# Reading a nanobody interface on a mycobacterial nitroreductase

Target, a nitroreductase from Mycobacteriaceae: MLTDTPLIRGVVRRFNKHALNPAMMHLAGRRHWYAAVMRHTGRRSGRHYATPVVADRVANGFIVPLPYGTDVDWLRNVQASGAAAVSVGGHTYDVVEPEIIDAATAGPQLSPRRRRVFQAFGIKRFVKLKMDRS

Starting nanobody (VHH): QVQLQESGGGLVQAGGSLRLSCAASGYTSGIVRTGWYRQAPGKEREFVAAISSSGTTEYADSVKGRFTISRDNAKNTVYLQMNSLKPEDTAVYYCAASSLRNGIVTTYWGQGTQVTVSS

Here is the predicted structure of the unmutated complex.
């Protein structure tokens, strides 16, 4: 449900920015949204990390919403290496060529339900990751 | 598993050109992205340019229009053509290749090659 008043919209945006963690997603009744894990390698440390994400399967890969914007460590790691893995549904998929896209580009590739949900939470940026063909 | 050998660095006057090469050997079939980074003394290493296995290129804003990255698949070599060089381009240039295998990303680095641009 979208809010139409400035005060309510402001509060929702604040929680989405600072509380878009597993607890906020549980409040929305969307626990299964964190069913995916982004596996990435630290751009400075070289260590392997695993970060819970929302990942939507699309024709040639995955679209991942960026509710905290583009300045987050897992995304910077994935952009630096150009590669990652997405674990979802008991499967791990090698992905390459991260591309930051806006909601207008992401929306047509998403199901109508998923598009409406991301719009309702004000998600403006996404990363698209392609399946590795090799 | 992957070895990277850089070449082509040196001393050049401002406005000049250099071409860096990064030859890869070993397990090269897993390489999904090869790029160049640079580090000036006392500064953090910064991204310069990269090319994906599909040929998609990316450039730092500071080098767009002056630098061109390319790849010769037959030689497993990535090139950085650097034109219109400026003193602020002076740095050690590192080649880096990212390899992806079974969900694990490994980044390999070359030894670095010095580029010095005199005014």
């Amino acid at each position: 449900m979208l809010t139409d008043t400035p005060l309510i919209r402001g509060v929702v945006r604040r929680f989405n920015k600072h509380a878009l963690n597993p607890a906020m997603m549980h409040l929305a009744g969307r626990r299964h949204w964190y069913a995916a894990v982004m596996r990435h390698t630290g751009r400075r440390s070289g260590r392997h990390y695993a970060t819970p994400v929302v990942a939507d399967r699309v024709a040639n890969g995955f679209i991942v919403p960026l509710p905290y914007g583009t300045d987050v460590d897992w995304l910077r790691n994935v952009q630096a290496s150009g590669a990652a893995a997405v674990s979802v549904g008991g499967h791990t998929y090698d992905v390459v060529e991260p591309e930051i896209i806006d909601a207008a580009t992401a929306g047509p590739q998403l199901s109508p339900r998923r598009r409406r949900v991301f719009q309702a939470f004000g998600i403006k940026r996404f990363v698209k990751l392609k399946m590795d063909r090799s | 598993q992957v070895q990277l050998q850089e070449s082509g660095g040196g001393l050049v006057q401002a406005g000049g050109s250099l071409r860096l090469s990064c030859a890869a050997s070993g397990y090269t079939s897993g390489i999904v992205r090869t790029g160049w980074y640079r580090q000036a003394p006392g500064k953090e290493r910064e991204f310069v340019a990269a090319i994906s296995s599909s040929g998609t290129t990316e450039y730092a804003d500071s080098v767009k229009g002056r630098f061109t990255i390319s790849r010769d698949n037959a030689k497993n070599t990535v090139y950085l053509q650097m034109n219109s060089l400026k003193p602020e381009d002076t740095a050690v240039y590192y080649c880096a290749a990212s390899s992806l295998r079974n969900g694990i990303v490994t980044t390999y680095w070359g030894q670095g090659t010095q580029v010095t641009v005199s005014s």

The target site combines a helical stretch (Q79 to S81), strand residues including T41, H48, A83, A84, D94 and V96, and loop residues such as R44, E97 and D132. The nanobody's CDR1 meets the helix and V96, CDR2 faces E97, and CDR3 lies across T41, S81, A83 and D94. Numbering is sequential along each chain, with no antibody scheme applied.

Every structure and effect on binding here is computed rather than measured. Each mutant is built on the running best, initially the starting nanobody, and compared with it.

## CDR3 and CDR1 around the target helix

L100D scores far below the starting design. The binder's leucine rests against target A83, D94 and D132, whereas the aspartate mutant cannot be placed reliably. The likely problem is that it trades a nonpolar surface for a negative charge beside the target's aspartates.

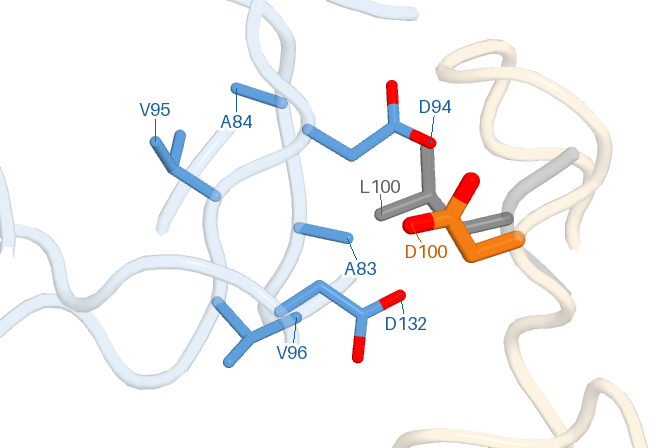
L100D laid onto the earlier pose near target A83, D94 and D132, with the old side chain gray, the new one orange and target residues blue. Dashes in these pictures mark polar contacts in a single prediction; a bond that most other predictions lack is treated as absent in the text.

R33Y is strongly disfavored by the calculation. R33 in CDR1 hydrogen bonds to the backbone of target Q79 and A80 and leans on S81. With tyrosine, no dependable complex emerges. Arginine is a long, flexible donor suited to backbone carbonyls, and a rigid ring probably cannot reproduce its geometry.

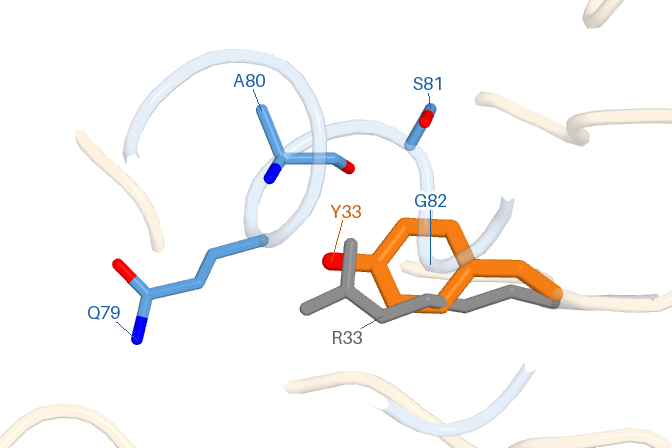
R33Y superimposed on the earlier pose, beside target Q79, A80 and S81.

S98T ranks about level with the start, so serine stays. Either side chain at this CDR3 position sits against target S81 and hydrogen bonds to its backbone, suggesting that an added methyl is tolerated while the hydroxyl remains. Binder N102 also gains a backbone hydrogen bond to target D94, without evident benefit.

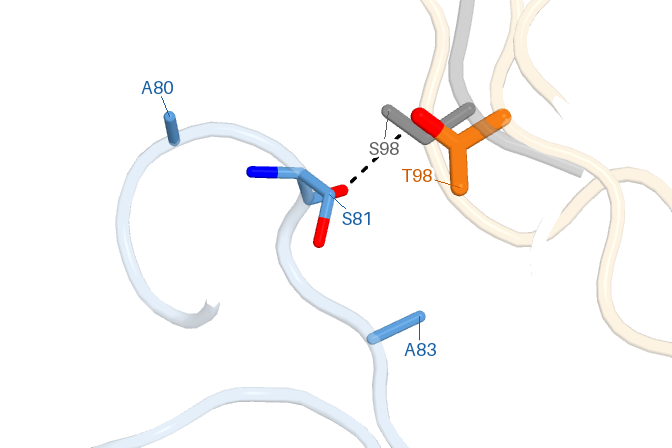
S98T with target A80, S81 and A83.

T106D is computed to be favorable and becomes the running best. The binder's threonine has no consistent target contact, and the aspartate only grazes H48. Elsewhere in CDR3, N102 gains a backbone hydrogen bond to target D94 and V105 settles against target A84. The benefit may come from how the loop sits, although the N102 bond also appears with S98T and is unlikely to explain it alone.

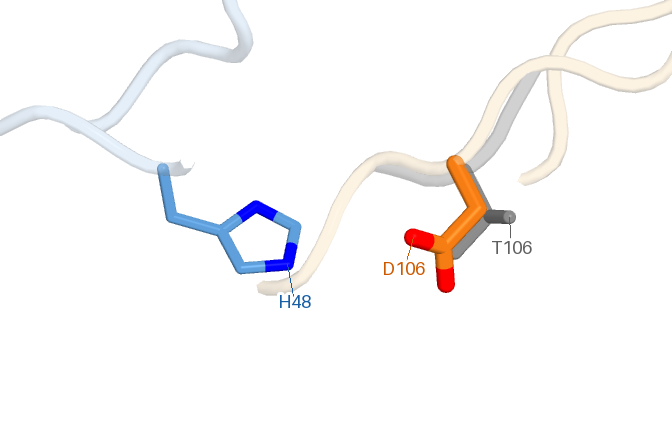
T106D next to target H48.

## The contacts at E97 and S81

T56S is predicted to be harmless, but offers no gain and is not kept. In the running best, T56 in CDR2 hydrogen bonds to target E97, while serine makes only glancing contact. That bond apparently contributes little.

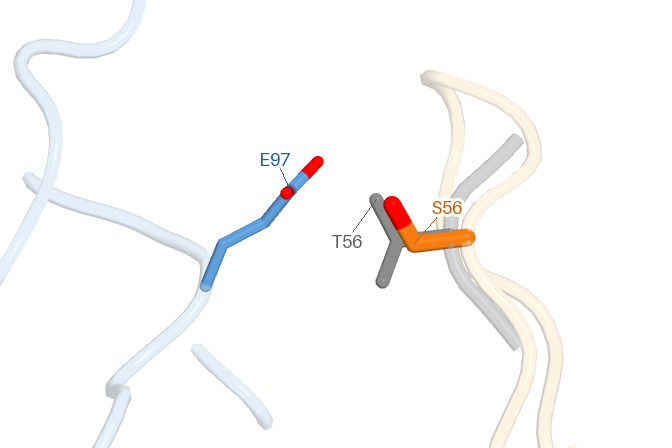
T56S beside target E97.

S98L ranks far worse than the running best. Leucine cannot make the binder serine's hydrogen bond to the backbone of target S81, and the mutant has no trustworthy docked arrangement. Since threonine is tolerated, the lost hydroxyl, the extra bulk or both could be responsible.

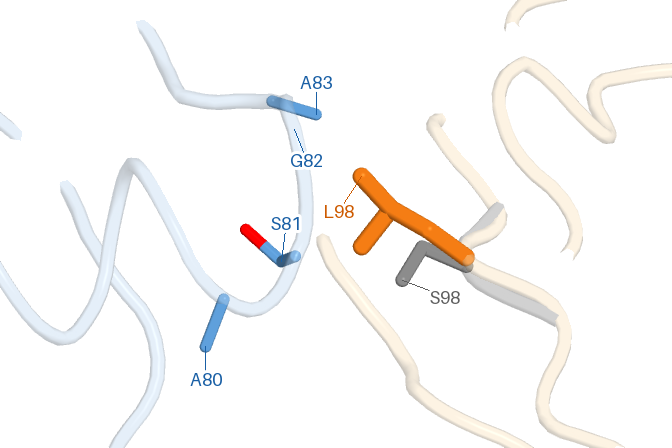
S98L overlaid on the earlier pose, with target A80, S81 and A83.

S52T scores above the running best and is carried forward with T106D. At this CDR2 position, both serine and threonine lie against target E97 and hydrogen bond to it. Meanwhile, the salt bridge from binder E44 to target R44 disappears. These contacts do not explain the gain, though a branched side chain might hold the hydroxyl more steadily.

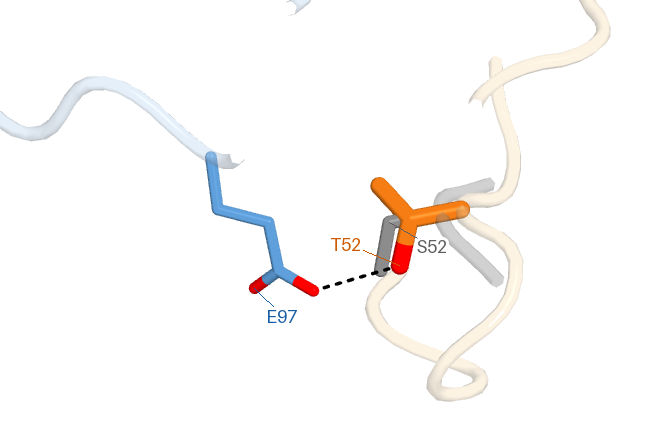
S52T facing target E97.

## The target strands and the neighboring E97 loop

V105K is predicted to be very harmful. V105 in CDR3 makes backbone hydrogen bonds with target T41 and H48 while nestling among T41, A83 and A84. The lysine mutant yields no reliable pose, plausibly because a long, charged side chain fits poorly among these small, uncharged residues.

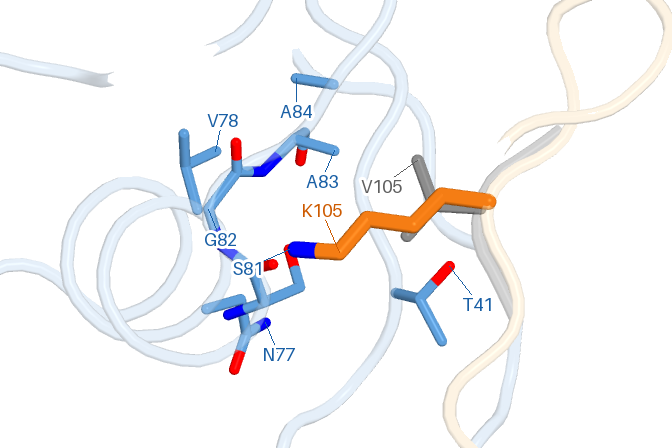
V105K placed on the earlier pose among target T41, S81, A83 and A84.

T56H leaves the ranking essentially unchanged and is not adopted. The binder's threonine hydrogen bonds to target E97, which histidine merely brushes. As with serine, giving up the bond has little computed cost.

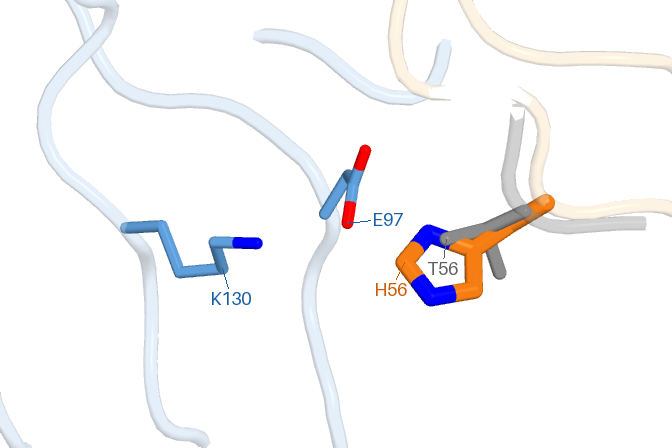
T56H with target E97 and K130.

The calculation strongly disfavors V105N. The binder's valine fits against target T41, A83 and A84, but the asparagine mutant's placement is too uncertain to assign contacts. Asparagine is fairly close to valine in size, so its polar amide is the likelier difficulty on this methyl-rich patch.

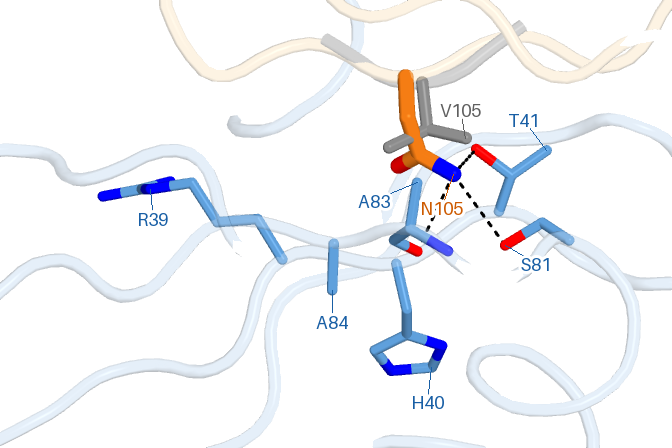
V105N near target R39, T41, A83 and A84.

V105L scores far below the running best. Leucine keeps the nonpolar character that valine presents to target T41, A83 and A84, yet no convincing complex results. Taken with lysine and asparagine, this suggests that the position needs valine's compact, beta-branched shape as well as its hydrophobicity.

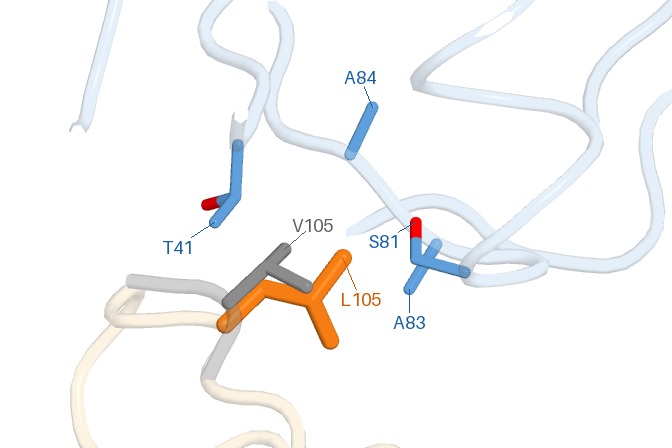
V105L mapped onto the earlier pose, with target T41, S81, A83 and A84.

L100M ranks worse, so leucine stays. Methionine still touches target A83 and D94, and picks up A84 while losing D132. Binder R33 gains contact with target S81, but the hydrogen bonds from binder T56 and N102 to target E97 and D94, respectively, disappear, as does the packing of binder V105 against target T41. The longer side chain may shift the interface, a milder penalty than aspartate brings here.

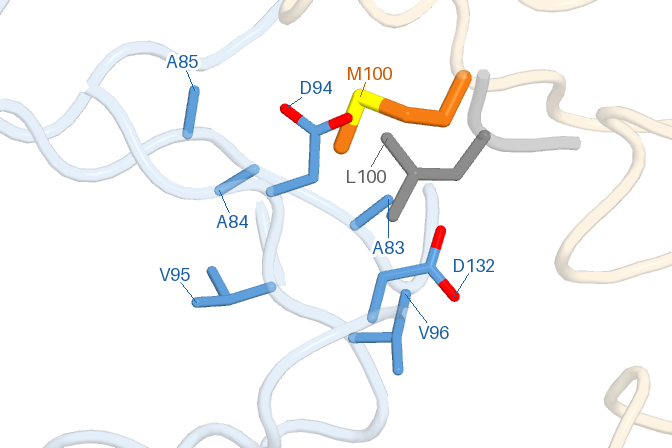
L100M alongside target A83, A84, D94 and D132.

## Around S81, and across to CDR2

T107I is favored by the calculation and joins S52T/T106D in the running best. Threonine at this CDR3 position only skims target S81, whereas isoleucine makes solid contact with both S81 and T41. The larger nonpolar side chain probably fills space that threonine leaves open.

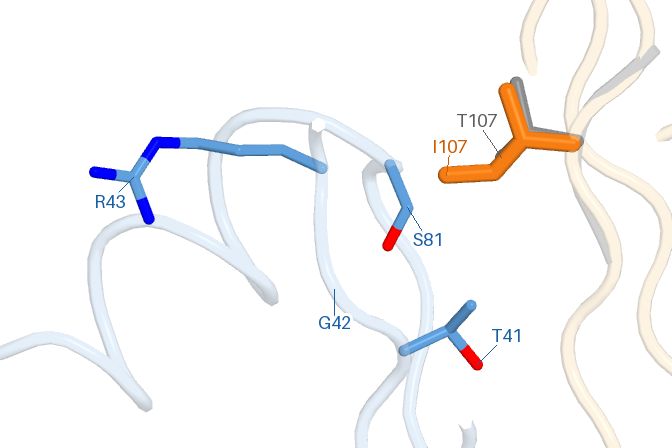
T107I with target T41, G42, R43 and S81.

S98A is computed to be unfavorable. The binder's alanine still sits against target S81 but loses the hydrogen bond to its backbone. The series suggests that the hydroxyl matters, since threonine is neutral, and that crowding adds to the much larger penalty for leucine.

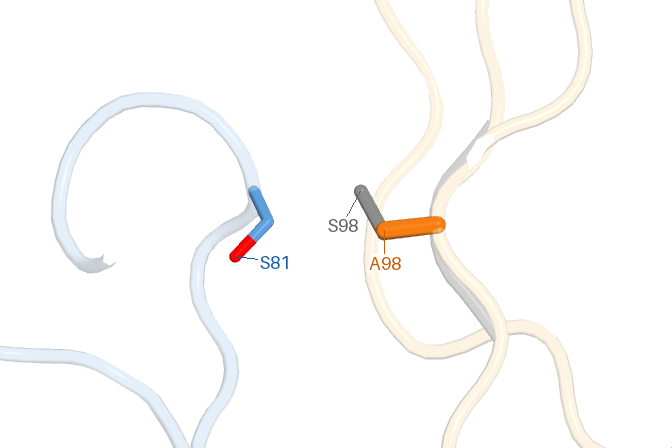
S98A beside target S81.

R33F ranks far worse than the running best. In that design, binder R33 hydrogen bonds to the backbone of target A80. Phenylalanine has no side-chain donor, and the mutant finds no well-defined position on the target. Tyrosine fares similarly despite its hydroxyl, so arginine's reach, flexibility or charge seems important.

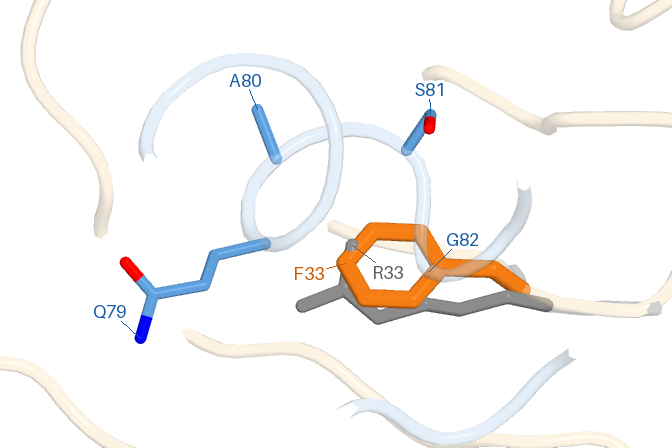
R33F set onto the earlier pose near target Q79, A80 and S81.

T56K scores about the same as the running best, and threonine is retained. The binder's lysine lies along target E97 without threonine's hydrogen bond. Despite the opposite charges, no salt bridge is modelled, and the position again appears permissive.

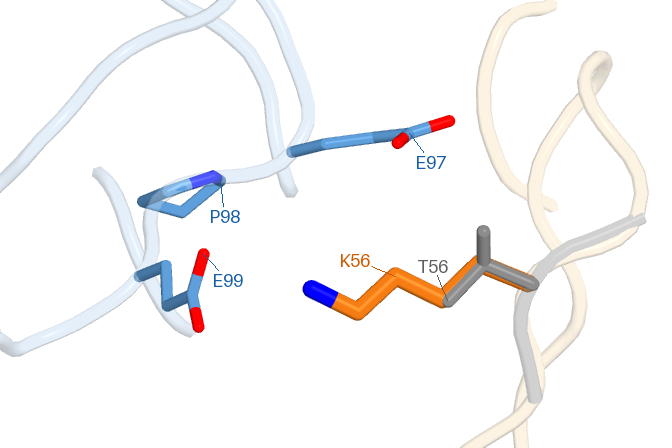
T56K with target E97, P98 and E99.

## The whole interface

The best design overall is S52T/T106D/T107I. It ranks far better than the start, and its interface is predicted with confidence.

Final sequence: QVQLQESGGGLVQAGGSLRLSCAASGYTSGIVRTGWYRQAPGKEREFVAAITSSGTTEYADSVKGRFTISRDNAKNTVYLQMNSLKPEDTAVYYCAASSLRNGIVDIYWGQGTQVTVSS

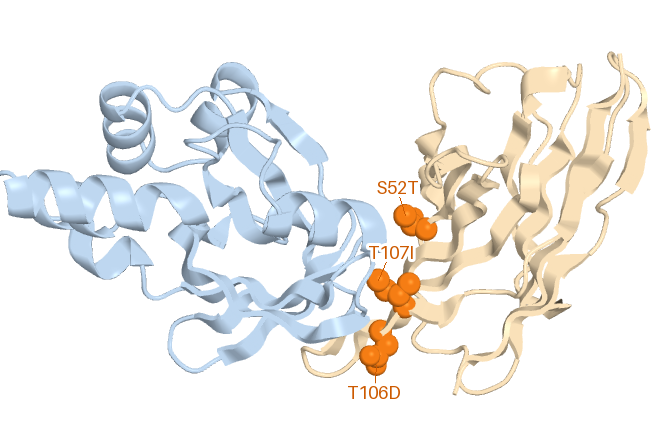
The final complex, with the target pale blue, the binder pale orange and the S52T/T106D/T107I side chains as orange spheres.

The predictions favor a binder whose CDR3 fits closely over target T41, S81, A83 and D94. That means compact, nonpolar valine at 105, leucine at 100, isoleucine at 107 and a small hydroxyl side chain at 98, supported by backbone hydrogen bonds from N102, G103 and V105. Aspartate is preferred over threonine at 106, perhaps indirectly.

Outside CDR3, they favor arginine at binder position 33, reaching the backbone of target A80, and threonine over serine at 52, facing target E97. The final model also has binder V32 against target V96, binder Y37 bonded to the A80 backbone and binder S54 bonded to E97, though no mutant tests these. Position 56 accepts serine, histidine or lysine with little change.

The binder substitutions to avoid, according to the calculation, are aromatic rings at 33, a side chain without a hydroxyl at 98 (especially a bulky one), aspartate or, less severely, methionine at 100, and longer or polar side chains at 105.